Shaping a nanobody against an SP15-like salivary protein

A phenylalanine stands among the helices of this site on the target, an SP15-like salivary protein from Phlebotomus. Around it lies a surface of methionines, isoleucines and tyrosines, interspersed with charged side chains. The binder is a nanobody of 116 residues. All structures and binding outcomes here are computed rather than measured.

Target sequence: MNYFIAILISAVFLARSCQGDHPESKCIRKLKNKEPECIVHCKYNLYKFTDDRFNINDEHMRKLSDILIKYRAVDAGKKTQVDEHLRKCKDKVMKKSKIPDCDRIMSYYMCVIDHKLIDFDKYDKAMKAYDYSIYVSPI

Starting binder sequence: QVQLVESGGGLVRTGGSLRLSCAASGSYLKYSTVKWYRQAPGLQREWIATIIPTGRTEYASSVEGRFTGSRENEETVYLYLNNLEPEDTAVYYCEVTRPFSSVSYWGQGTQVTVSS

The two are predicted to dock like this:
């Protein structure tokens, strides 16, 4: 009897002890008064849409595509078009940007949202919902 | 803290034009999404336009073809209101959202009044 209650209490306590910020809150706190490019990079890295070395690989693009569909920023019937759009954005940015920095990631973001496939209001709501679903270390 | 100021409202006759502005200090609008809303007396606030950082603009069907959003620079976004009708009478607001934050900032609103 108390074994099951103790496990439940321990799981809740561990979750609370490990519960951190959401990515946006952490990135804003960590990068307060920094250029917005680096805050976007920080968020995209924690979302796994990019990595901490400013790379955009196939897994990263697949993750962004999946999240856009999951949170209804794009209809599932448009997955092929979204995947192609993300690939074109990645190719364009990687060709133009020789320096791996926050500006690369900002350019990728700007390219992604600049297409009729992506209604920005729906994109914004999807990113907020996804952000809220993630917990990261506060430090 | 960013301070947003809408301006450019006023009284015009049916068929007239106005240019509304949404201004912020510094470079706050460079990467921001700017949305325009309006609220007529006794009605719910209505979304009318979204201007993303690249300048691409989306419109509500009620204003498409008559209203045009434009980025002037990193401090100012315009909404051009053409062929105004009495039904366009409302307080117009801009909402600014930065790409690193889901928190948005609102201006005080600017009154547009369209007379017959």
């Amino acid at each position: 009897m108390n074994y099951f209650i103790a496990i439940l209490i321990s799981a809740v306590f561990l979750a609370r002890s490990c519960q951190g910020d959401h990515p946006e809150s952490k990135c804003i706190r960590k990068l307060k008064n920094k250029e917005p490019e680096c805050i976007v990079h920080c968020k995209y890295n924690l979302y796994k849409f990019t990595d901490d070395r400013f790379n955009i690989n196939d897994e990263h693009m697949r993750k962004l595509s999946d999240i856009l569909i999951k949170y209804r920023a794009v209809d599932a019937g448009k997955k092929t078009q979204v995947d192609e759009h993300l690939r074109k954005c990645k190719d364009k940015v990687m060709k133009k940007s020789k320096i791996p920095d926050c500006d690369r990631i900002m350019s990728y973001y700007m390219c992604v949202i600049d297409h009729k496939l992506i209604d920005f209001d729906k994109y914004d709501k999807a990113m907020k919902a996804y952000d809220y679903s993630i917990y990261v270390s506060p430090i | 803290q960013v301070q947003l100021v809408e301006s450019g409202g006023g009284l015009v006759r049916t068929g007239g034009s106005l240019r509304l502005s949404c201004a912020a200090s510094g470079s706050y609008l460079k990467y921001s999404t700017v949305k325009w809303y309006r609220q007529a007396p006794g009605l719910q606030r209505e979304w009318i336009a979204t201007i993303i950082p690249t300048g691409r603009t989306e419109y509500a069907s009620s204003v498409e073809g008559r209203f045009t959003g434009s980025r002037e620079n990193e401090e100012t976004v315009y909404l051009y209101l053409n062929n105004l009708e009495p039904e366009d009478t409302a307080v117009y607001y801009c909402e600014v959202t930065r790409p690193f934050s889901s928190v948005s900032y609102w201006g005080q609103g600017t009154q547009v009044t369209v007379s017959s």

Numbering runs sequentially along each chain and follows no antibody scheme. The phenylalanine is target F120, which at the start meets binder T33 in CDR1 and I52 in CDR2. Binder K35 forms a salt bridge with target D121, and CDR3 reaches target E24, V40 and Y109. Each step edits the running best, initially this starting design.

Under I52L/T54N, both in CDR2, the interface is predicted to become much weaker. Binder I52 lies against target I113 and F120, while T54 touches target M110 and hydrogen-bonds to D114. The variant has no reliable placement on the target. Both residues lose their beta branching, so shape may matter, but neither edit is tested alone.

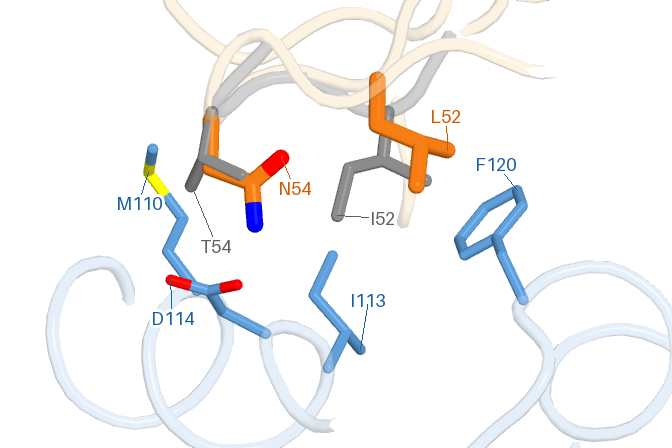
I52L/T54N near target M110, I113, D114 and F120, with old side chains gray, new ones orange and target residues blue. Here and below, any dashes link polar atoms that lie close in one sampled model; the discussion ignores those that don't recur across predictions.

As a variant of the running best, Y31L/S101A is a far weaker predicted binder. Binder Y31, in CDR1, spans target P36, E37, M106 and M110, whereas S101, in CDR3, only grazes the target. No dependable pose emerges. Losing the broad ring is the likelier cause, though the edits are not separated.

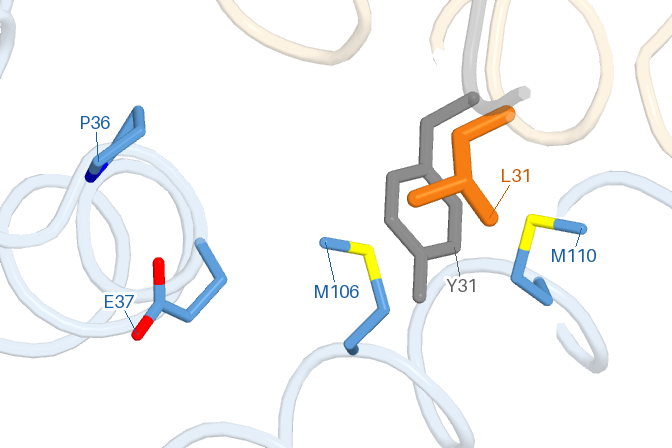
Y31L beside target P36, E37, M106 and M110.

The computed verdict on I52T/T54S is greatly reduced binding. Threonine brings a hydroxyl to the nonpolar contact with target I113 and F120, and serine lacks a methyl group that could help cover M110. Either change could explain why the model finds no convincing complex.

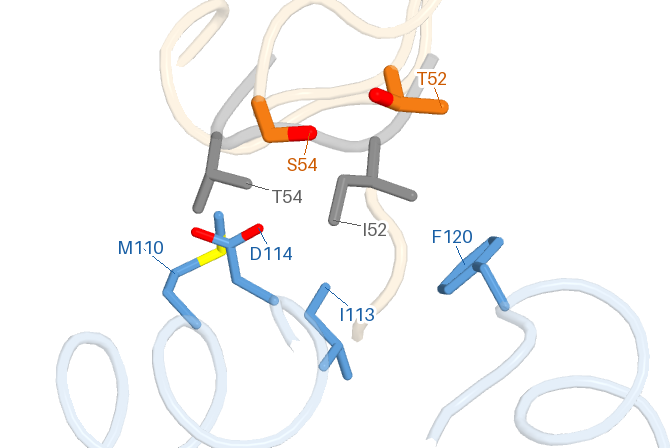
I52T/T54S beside target M110, I113, D114 and F120.

Relative to the running best, Y31V seems to strongly disfavor complex formation in the model. The binder again has no trustworthy pose. This single edit suggests that, in the starting loop, a small hydrocarbon cannot replace tyrosine across target P36, E37 and the two methionines.

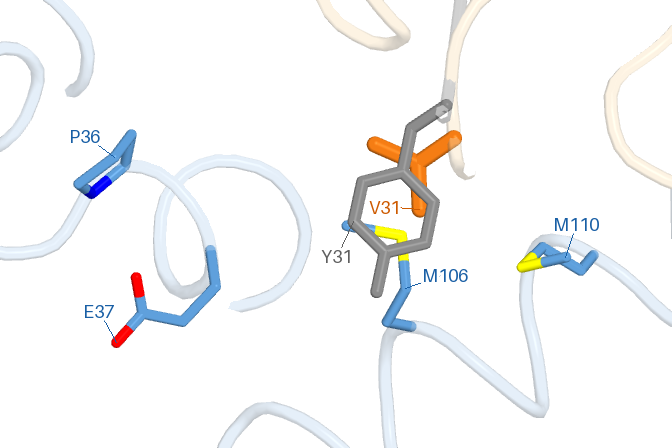
Y31V beside target P36, E37, M106 and M110.

Should P99K/S101A be adopted, the target is expected to be held far more weakly. Binder P99 rests on target V40 and Y109 and restrains the CDR3 backbone. Lysine would put flexibility and charge in that spot, which may explain the lack of a credible pose, although S101A could contribute.

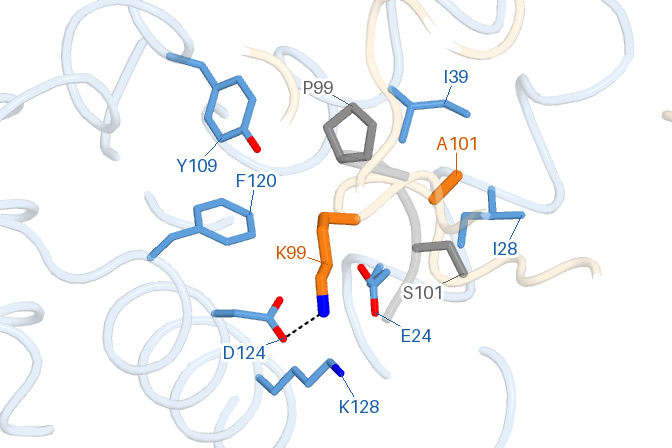
P99K/S101A with target E24, I28, I39, Y109, F120, D124 and K128.

Under Y28I, in CDR1, the modelled interface becomes stronger, and the edit is carried forward. Neither side chain touches the target consistently, so the effect is presumably indirect. In CDR2, binder P53, T54 and R56 gain contacts with target F120, I113 and H115, respectively. In CDR3, P99 leaves target V40 and S102 loses its hydrogen bonds to E24.

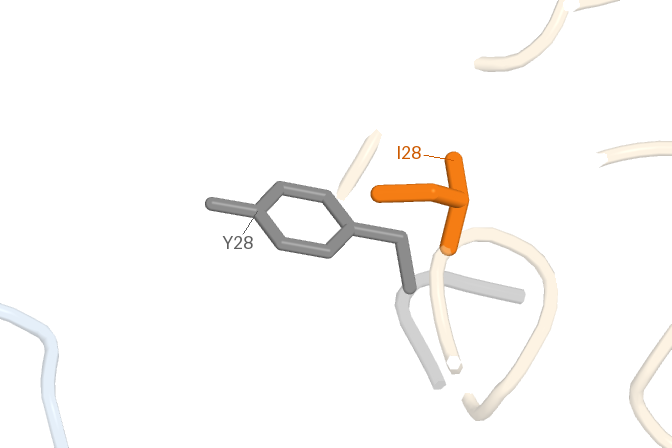
Y28I, with no target residue close enough to draw.

As a variant of the running best, Y31R/E58H is predicted to bind much more weakly. Binder Y31 now also hydrogen-bonds to target E37, and arginine may fit its largely nonpolar patch poorly. Replacing binder E58, in CDR2, removes a negative charge near target D119 and D121, but also the side chain bonded to the F120 backbone. No reliable pose remains to help assign the cost.

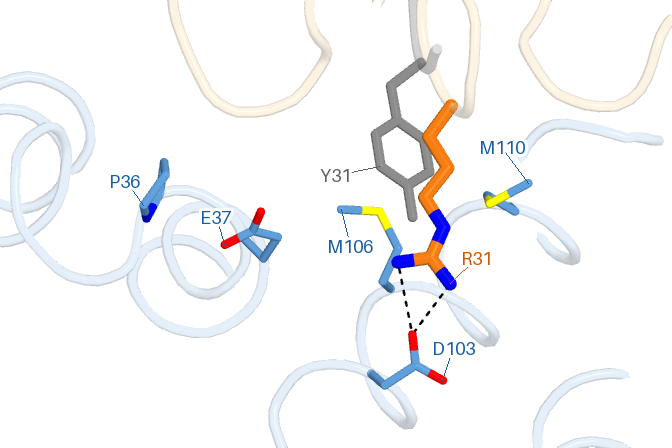
Y31R with target P36, E37, D103, M106 and M110.

The predicted verdict on F100Y is sharply reduced binding. Binder F100, in CDR3, nestles among target E24, I28, P36, I39, V40 and K43. Tyrosine retains only target I28 and I39, and binder Y31 loses P36 and E37. The added hydroxyl apparently has no comfortable place here.

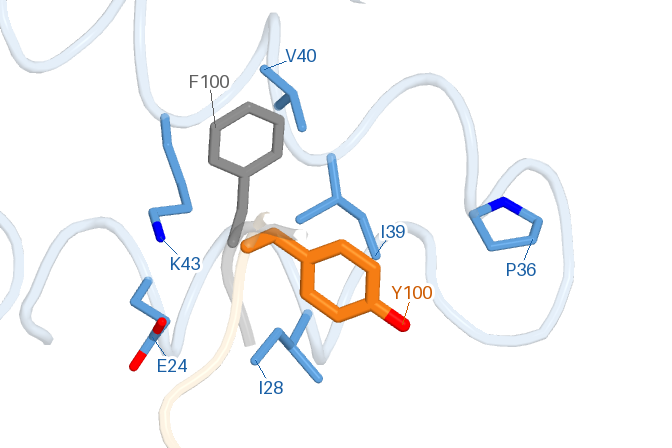
F100Y, with the old binder laid onto the new pose, near target E24, I28, P36, I39, V40 and K43.

Relative to the running best, S27G/Y31T seems to favor the modelled complex, and both CDR1 edits are kept. Binder G27 brushes target P36, which serine did not steadily reach, and T31 keeps only M106 of the tyrosine's partners. The pose shifts: binder R98 hydrogen-bonds to the target K32 backbone and P99 settles on I39 and V40, while the K35 salt bridge and some contacts with target I113 disappear. Since similarly sized valine fared poorly at 31, smallness alone is no explanation. Threonine's hydroxyl, glycine's flexibility or the earlier Y28I may permit the new seating.

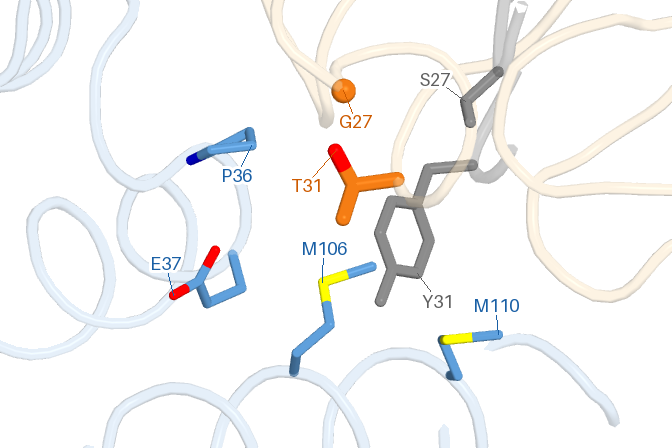
S27G/Y31T beside target P36, E37, M106 and M110.

Should R98L/V103Q be adopted, the target is predicted to be held more tightly, so both CDR3 edits join the running best. Binder L98 gives up the hydrogen bond to target K32 but keeps I39, a natural partner for leucine. Q103 reaches target I28 and K32, where valine only skimmed E24. Elsewhere, binder V2 and I28 arrive on target P36, the latter also on E37, while binder T33 leaves F120. The credit belongs to the pair.

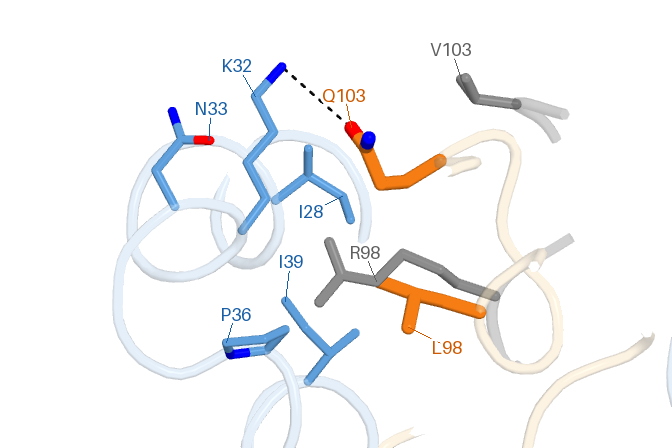
R98L/V103Q with target I28, K32, N33, P36 and I39.

Under V34T/L98R, the computed interface becomes far weaker, with no convincing pose. Restoring arginine returns a charge to the contact with target I39, but earlier designs tolerated it. Binder V34, in CDR1, has no steady target contact, so a polar replacement might instead disturb the nanobody itself. The cause stays unresolved.

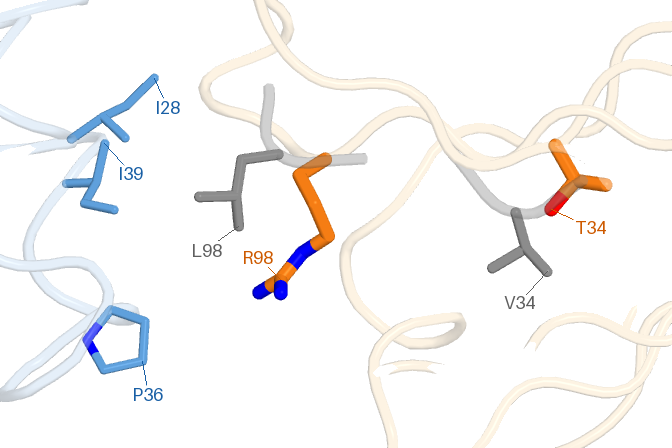
V34T/L98R with target I28, P36 and I39.

As a variant of the running best, F100A/S101L is a much weaker binder by prediction. Binder F100 by now occupies a pocket formed by target K43, Y44, Y47, Y109, Y123, D124 and M127, with backbone hydrogen bonds to K43 and D124. In a shifted pose, alanine touches only target I39, and L101 trades serine's hydrogen bond to E24 for contact with target I28. The K35 salt bridge returns, apparently too little to offset an emptied pocket.

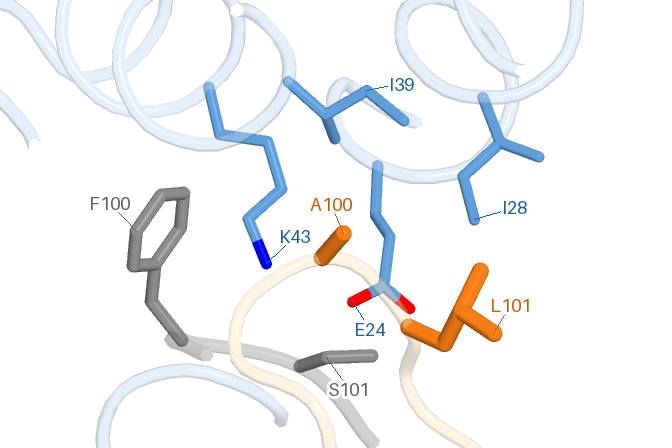
F100A/S101L, with the old binder laid onto the new pose, near target E24, I28, I39 and K43.

The modelled verdict on I52W/F100Q is heavily reduced binding. Tryptophan adds bulk against target F120, and glutamine offers a polar amide to the tyrosine-lined pocket. No dependable complex results, and either edit could be responsible.

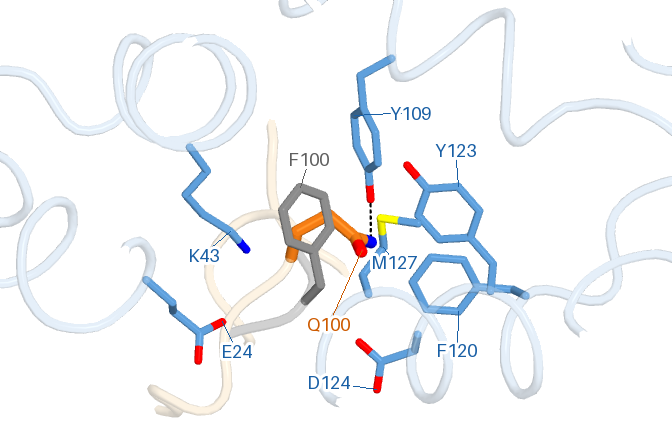
F100Q with target E24, K43, Y109, F120, Y123, D124 and M127.

Relative to the running best, P99F seems to strongly disfavor the predicted complex. Phenylalanine keeps target V40 but loses Y109 and the backbone hydrogen bond to K43. The pose moves, pulling binder V2 and I28 off target P36. Proline's compact, rigid ring probably helps position the neighboring F100.

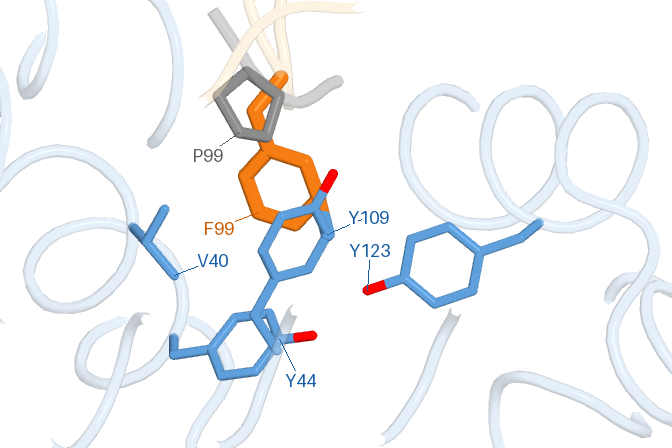
P99F among target V40, Y44, Y109 and Y123.

Should I52F be adopted, the target is expected to be held more weakly, though the loss is less severe than with P99F. Both side chains contact target F120, so the contacts do not explain the decline. An aromatic partner evidently does not guarantee that a second ring helps.

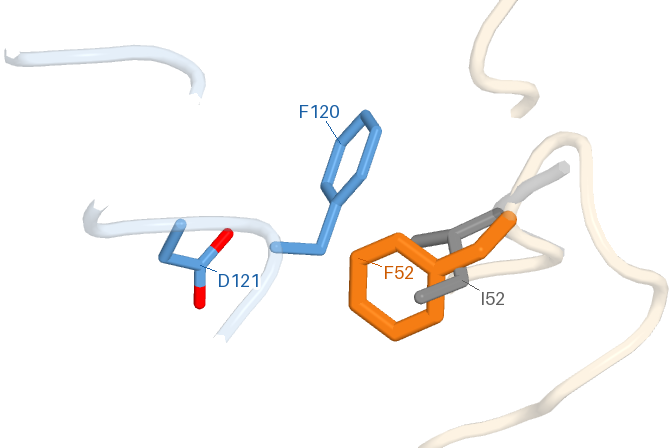
I52F beside target F120 and D121.

The overall best carries S27G/Y28I/Y31T/R98L/V103Q. It has a confidently modelled interface and is predicted to bind far better than the starting design.

Final binder sequence: QVQLVESGGGLVRTGGSLRLSCAASGGILKTSTVKWYRQAPGLQREWIATIIPTGRTEYASSVEGRFTGSRENEETVYLYLNNLEPEDTAVYYCEVTLPFSSQSYWGQGTQVTVSS

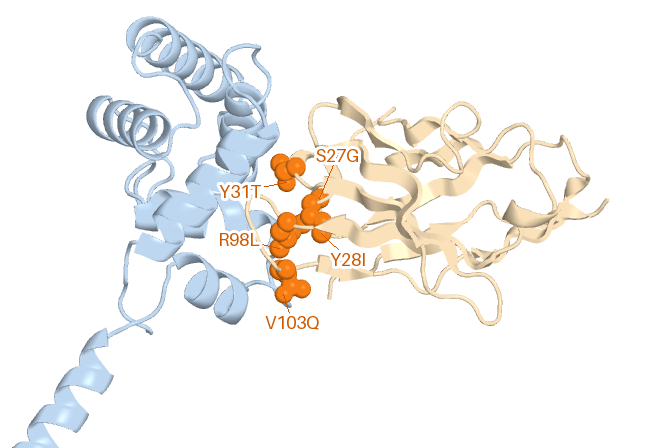
The final complex, with the target pale blue, the binder pale orange and side chains that differ from the start as orange spheres.

The predictions favor a CDR3 built around phenylalanine at binder position 100, filling the target's tyrosine-lined pocket, with proline at 99 against target V40 and Y109. Around this core they favor leucine at 98 on target I39 together with glutamine at 103 near K32, while binder S101 and S102 hydrogen-bond to target E24. In CDR1 they favor isoleucine at 28, lying on target P36, and threonine at 31, paired with glycine at 27, against target M106, Y109 and M110. In CDR2, compact I52, P53 and T54 cover target M110, I113 and F120. Salt bridges from binder K30 to target D103 and from R56 to D121 complete the surface, though neither is tested by an edit.

The clearest things to avoid, according to single-edit predictions, are a hydroxyl on the ring at 100, phenylalanine at 99 or 52, and valine at 31 in the starting loop. Paired edits also caution against positive charge at 31 or 99, a small or polar residue at 100, and replacing I52 and T54 together.